Mutations in a nanobody against an OmpA family membrane protein

The target was an OmpA family membrane protein from Desulfuromonas soudanensis, possibly a single domain of it.

Target sequence: MVEGHTDSVGPAAFNLQLSLIRAEKVRRTLIERYGVSAERVEARGFGESLPQADNSTPEGRQKNRRVLVRLLR

Starting nanobody, numbered sequentially like the target: QVQLVESGGGLVQAGGSLRLSCAVSGRTFNIVEMGWFRQAPGKEREFVATIYVVDGFTLYADSVKGRFTISRDTAKNMVFLQMNSLKIEDTALYYCAVDKLRARGGELVLTEGDYWGQGTQVTVSS

Predicted complex (target, then binder):
Amino acid sequence: MVEGHTDSVGPAAFNLQLSLIRAEKVRRTLIERYGVSAERVEARGFGESLPQADNSTPEGRQKNRRVLVRLLR
Amino acid sequence: QVQLVESGGGLVQAGGSLRLSCAVSGRTFNIVEMGWFRQAPGKEREFVATIYVVDGFTLYADSVKGRFTISRDTAKNMVFLQMNSLKIEDTALYYCAVDKLRARGGELVLTEGDYWGQGTQVTVSS
């Protein structure tokens, strides 16, 4: 699973779209550069809906702008 | 580990053009996106433009659309920012940045803002 996330700046609909774009670029990198099978990796965007840090600070916003990839050994 | 060296900044008249360059070296295998940010005195660093390594897709801040163009030389690991129709409000320190996939506890993570150059100054005069 590849999960895209944003901070809370800007329209929520745009942030949802941006999060999916970034997640898809990571998915393609995994397939093309890391040799992951396409059917084993899915990309999803969550926009700003799942913050990990305080959106009121620049540091928190930076931490929220992230893409997560779960790897199993 | 990755090193970033910006160049091409300077003093330019409003309406003029500059081209910024960034040389990227070191471990570049896991870079997902390359881009430019800028910071004016007393302000937060702001996004300018990014380009994705896998397919060359580009994104721009609204304030620079139509005036700035990001590009890269894939063979040389260089990224460029062509800045046209410069305005006084474009005055800032411009940073090259890359985002890399990194391992963390059995996961890969892509975060923004972990790898920056020292910046190159752009000053636009009236």

All structures, and all judgments of whether binding rose, fell or held, were computed rather than measured.

The first design combined E107->K and L110->F in the binder's CDR3. The predicted effect on affinity was detrimental. L110 had packed against target V26 and V67 and formed a backbone hydrogen bond with V67, while E107 lay near target V69 and R70. The variant could not be placed reliably. Phenylalanine may have been too bulky, or lysine repelled by R70.

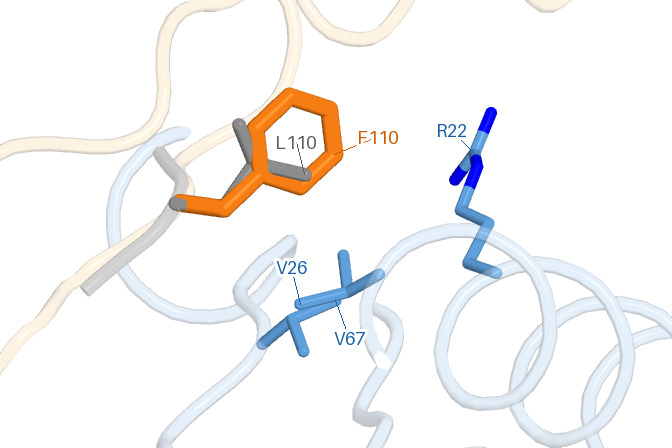
L110->F beside target R22, V26 and V67, with the old side chain gray, the new one orange and target residues blue. Only one of the repeated predictions is pictured each time, with dashes for its possible hydrogen bonds; some don't hold up in repeat predictions, and the text doesn't count them.

V32->L in CDR1 and V54->A in CDR2 were evaluated next, and the result was predicted to bind far more loosely than the starting design. V32 had grazed target V26 and T29, and V54 had rested on target K25 and R28. No dependable complex emerged. Leucine may have crowded this helix, while alanine offered it less surface.

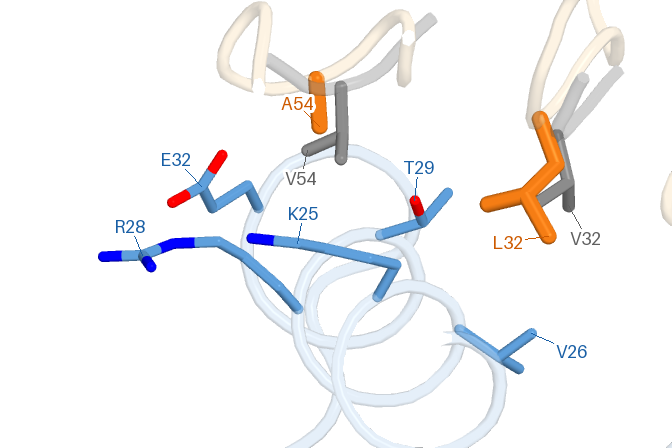
V54->A and V32->L beside target K25, V26, R28, T29 and E32.

L110->N with D114->N, both in CDR3, was predicted to be strongly unfavorable relative to the starting design. The binding geometry became uncertain. Since D114 had only brushed target Q62, the likelier cause was a polar amide replacing leucine against the hydrophobic target residues V26 and V67.

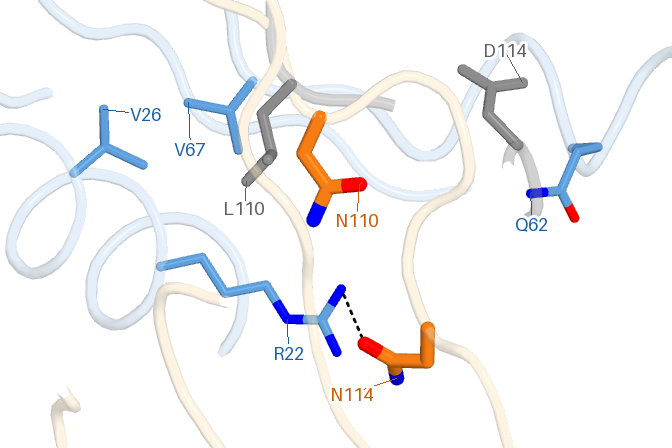
L110->N and D114->N beside target R22, V26, Q62 and V67.

For D55->W in CDR2 with V109->W in CDR3, the computed effect on affinity was severely detrimental. D55 had formed salt bridges with target K25 and R28, and V109 had packed on target L68. The variant had no well-defined position on the target, plausibly because it lost that negative charge and gained bulky rings. The starting design remained the best so far.

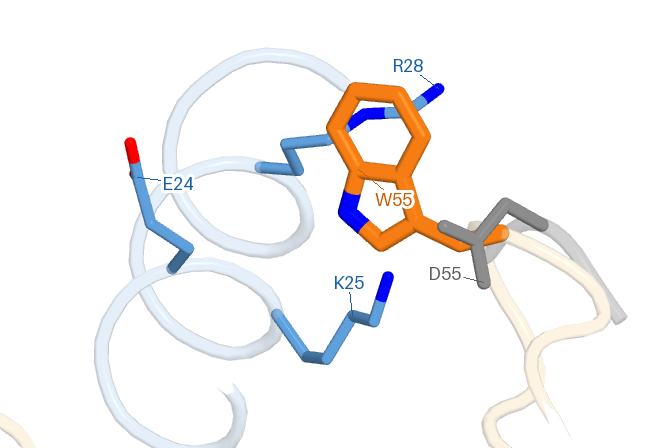
D55->W beside target E24, K25 and R28, with the variant laid onto the earlier design's pose.

The next design carried N30->L in CDR1 with L110->M and E112->Q in CDR3, and it was predicted to bind more tightly than the starting design. Binder L30 packed on target Y34 and made a backbone hydrogen bond to it, where asparagine had hardly reached. M110 preserved the leucine's contacts. Q112 traded a salt bridge with target R65 for hydrogen bonds, including one between backbones.

Elsewhere, binder V53 and V54 gained packing along the target helix, while binder F29 lost its hydrogen bond to target R33 and binder F57 left target I21. No single mutation could be credited, and all three were kept in the new best design so far.

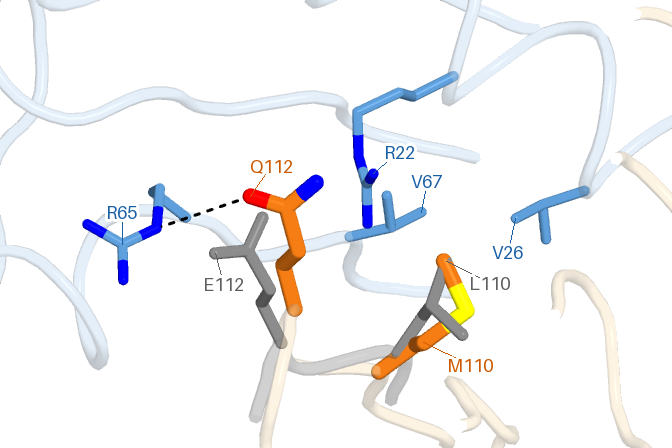
L110->M and E112->Q beside target R22, V26, R65 and V67.

V54->S in CDR2, with L108->M and G113->R in CDR3, was predicted to be highly unfavorable against the best design so far. Serine retained little of the valine's packing on target R28, T29 and E32. R113 brought positive charge close to target R65, whereas M108 kept the leucine's contacts with target V69. Lost packing and repulsion were both plausible causes.

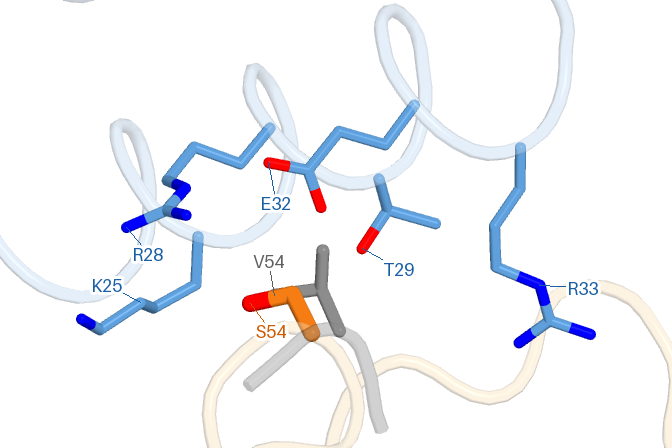
V54->S beside target K25, R28, T29, E32 and R33.

The expected effect of D55->N in CDR2 with D114->Y in CDR3 was a large loss of affinity. No trustworthy pose was obtained. Asparagine has nearly the shape of aspartate but cannot form its salt bridges with target K25 and R28. This suggested that the charge mattered, although tyrosine near target Q62 may also have interfered.

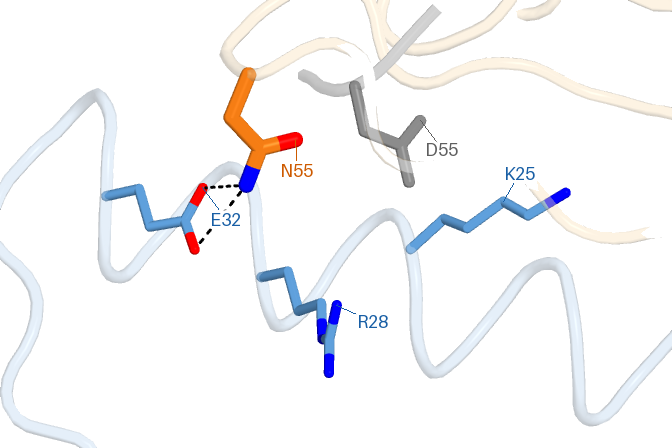
D55->N beside target K25, R28 and E32.

With L30->I in CDR1 and G113->R in CDR3, the binder was predicted to be looser than the best design so far. I30 still packed on target Y34 but lacked the backbone hydrogen bond, and binder V53 lost contact with target R33. Branching nearer the backbone may have shifted CDR1. R113, like the glycine, scarcely met target Q62, so its contacts did not reveal its role.

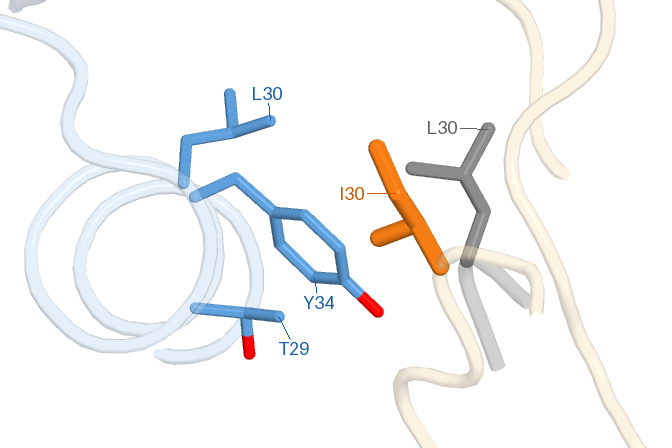
Binder L30->I beside target T29, L30 and Y34.

L59->V in CDR2 with L101->G in CDR3 was computed to be very unfavorable for binding, and the complex could not be modelled with confidence. L59 had been marginal, near target L18, but L101 had packed against target V26 and L30. Removing its side chain probably uncovered that hydrophobic patch and made the loop more flexible.

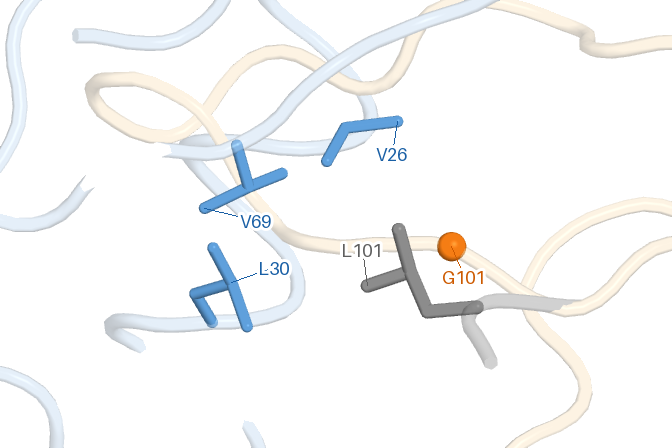
L101->G beside target V26, L30 and V69, with the variant laid onto the earlier design's pose.

For Y52->D in CDR2 with R104->T in CDR3, the predicted effect on affinity was strongly detrimental. Y52 had lain against target K25, while R104 had minimal contact with target L68. The variant's placement was unresolved. Although aspartate might seem suited to a basic surface, the result suggested that an aromatic ring served better here.

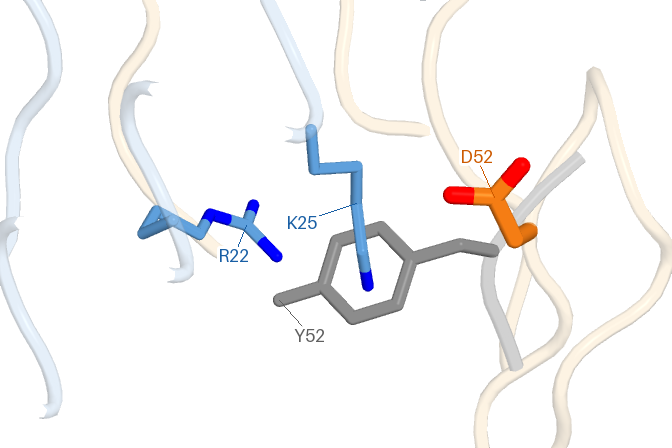
Y52->D beside target R22 and K25.

L30->N in CDR1, Y52->F in CDR2 and Q112->F in CDR3 together gave a binder predicted to be looser than the best design so far. Restoring N30 gave up the packing and hydrogen bond with target Y34, and binder V53 and V54 lost helix contacts. F112 reached target R22 but lost a hydrogen bond to target R65. F52 extended its packing to target I21 and R22, so the losses seemed more likely to arise from the other mutations.

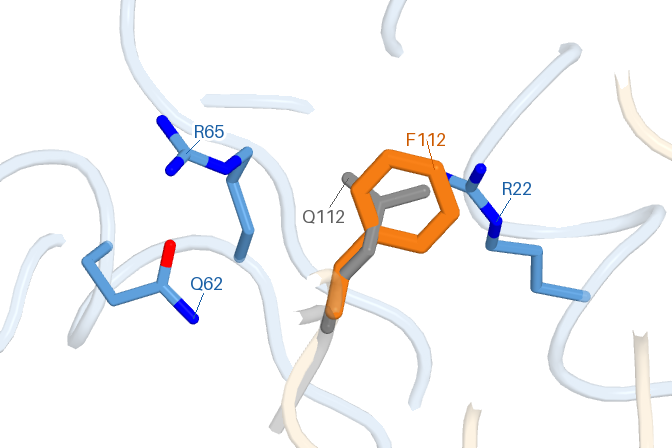
Q112->F beside target R22, Q62 and R65.

Y52->F in CDR2 with L108->M in CDR3 was predicted to be favorable. F52 again packed on target I21, R22 and K25, where tyrosine had engaged only K25. Without the hydroxyl, the ring may have settled more closely against the nonpolar parts of these side chains. M108 retained the packing and backbone hydrogen bond with target V69. Both mutations had appeared in poorer designs, which illustrated how accompanying changes can obscure an effect. This became the best design so far.

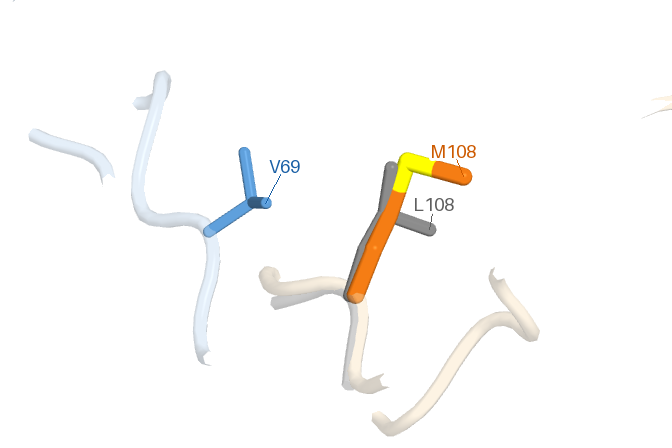
L108->M beside target V69.

The modelled effect on affinity of I31->T in CDR1 with T111->Y in CDR3 was beneficial. T111 had packed on target Q62, whereas Y111 packed on target K63 and R66, whose long side chains can lie against an aromatic face. T31 made slight contact with target T29, where isoleucine had made no steady contact. Binder Q112 gained packing on target R22, although hydrogen bonds from Q112 to target R65 and from binder D114 to target Q62 were lost. The tyrosine seemed the likelier contributor, and both mutations were carried forward.

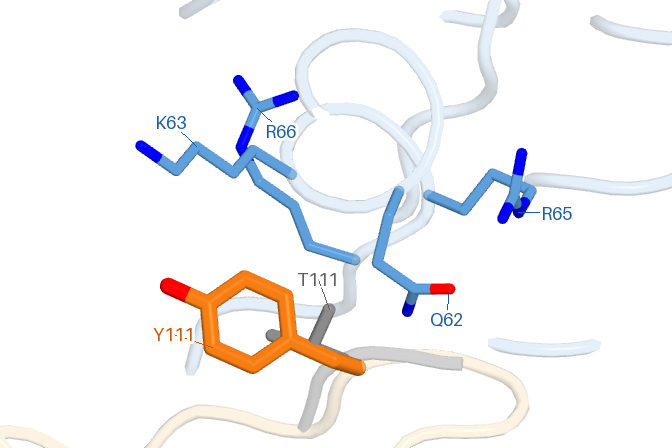
T111->Y beside target Q62, K63, R65 and R66.

T50->E in CDR2 and Q112->L in CDR3 were then evaluated, giving a binder predicted to be looser than the best design so far. E50 formed a salt bridge with target R22, which threonine had only skimmed, but binder E33 lost its own bridge to that arginine. The glutamates may have competed. L112 kept the backbone hydrogen bonds and added packing on target R66, while binder V32 lost packing on target K25.

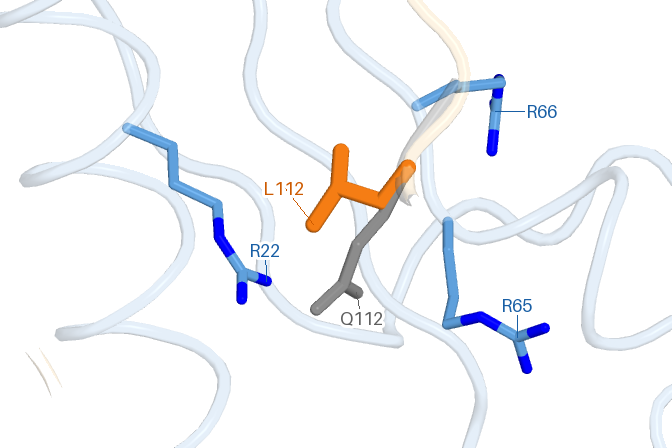
Q112->L beside target R22, R65 and R66.

F57->I in CDR2 with M110->F in CDR3 was predicted to be markedly unfavorable. I57 lost most of the ring's contact with target K25. F110 kept target V26 and the backbone bond, but its packing moved from target V67 to V69, and binder L101 lost contact with target V26 and L30. As in the first design, phenylalanine may have been too large for position 110, here apparently displacing a neighbor.

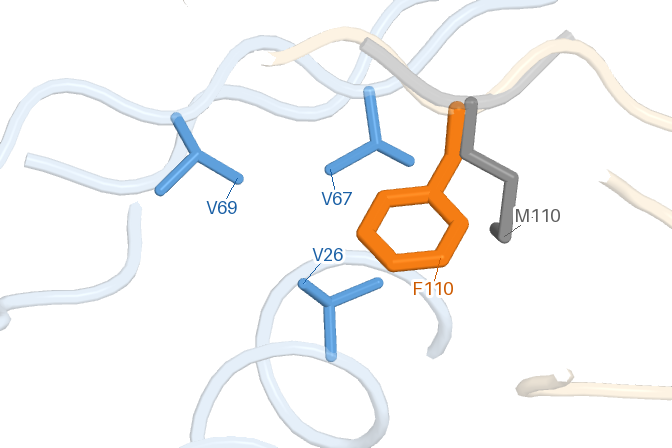
M110->F beside target V26, V67 and V69.

For F29->R with E33->R, both in CDR1, the computed effect on affinity was heavily detrimental. Binder R29 largely lost the phenylalanine's packing on target Y34. At binder position 33, a salt bridge with target R22 gave way to like charges in close proximity. Repulsion may also explain why binder F52 lost its packing on target I21 and R22.

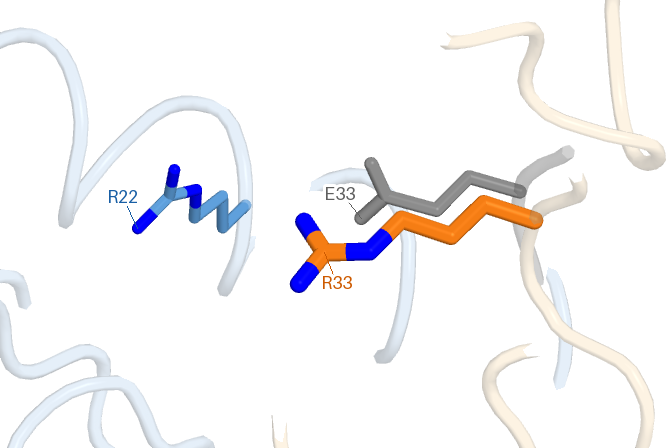
Binder E33->R beside target R22.

T31->S in CDR1 with Q112->N in CDR3 produced a binder expected to be looser than the best design so far. S31 lost the faint contact with target T29. The shorter N112 kept backbone hydrogen bonds with target Q62 and R65 but no longer packed on R65, and binder E44 lost packing on target P58. Contacts were also gained elsewhere, so the structure only partly explained the outcome.

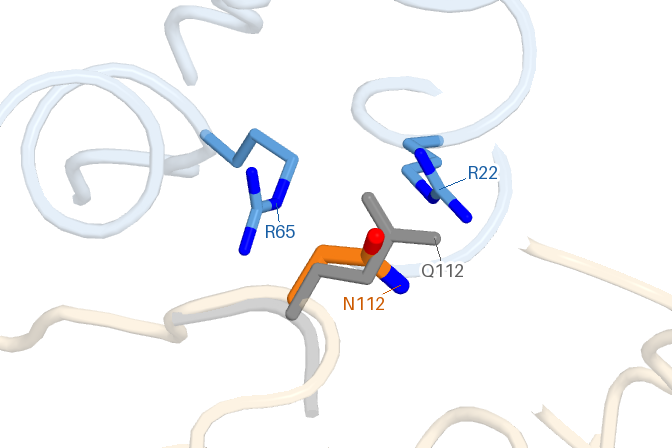
Q112->N beside target R22 and R65.

The best design overall carried N30->L, I31->T, Y52->F, L108->M, L110->M, T111->Y and E112->Q. It was predicted to bind far better than the starting nanobody, with a confidently modelled interface.

Final sequence: QVQLVESGGGLVQAGGSLRLSCAVSGRTFLTVEMGWFRQAPGKEREFVATIFVVDGFTLYADSVKGRFTISRDTAKNMVFLQMNSLKIEDTALYYCAVDKLRARGGEMVMYQGDYWGQGTQVTVSS

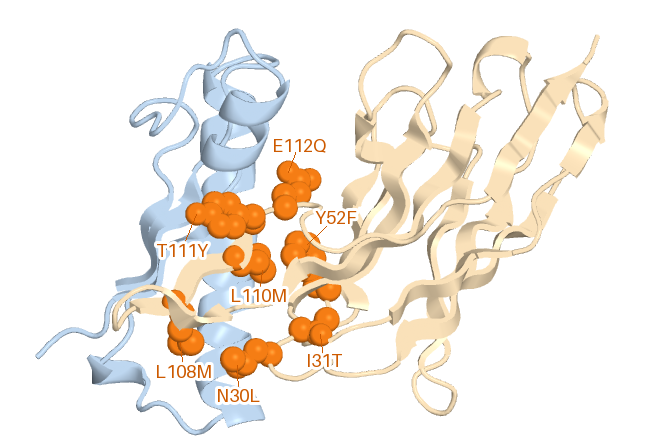
The final complex, with the target pale blue, the binder pale orange and side chains that differ from the start shown as orange spheres.

Along the target's helix, the predictions favored acidic binder residues facing basic ones: E33 at target R22, and D55 at target K25 and R28. Nonpolar packing surrounded these, with binder F52 and F57 on target K25, V54 on target R28, L101 on target V26 and L30, and binder F29 and L30 on target Y34. Framework E44 also paired with target R61, and binder E107 with target R70.

Along the target's strand, the predictions favored a CDR3 hydrogen-bonded backbone to backbone with target V69, V67 and the adjoining R65. The preferred designs had methionine or leucine at binder positions 108 and 110, valine at 109, tyrosine at 111 and glutamine at 112. They disfavored positive charge near target arginines, a second acid at R22, removal of the charge at binder position 55, smaller side chains at 54 and 101, and phenylalanine or asparagine at 110. Because mutations were always tested in combination, these preferences remained inferences.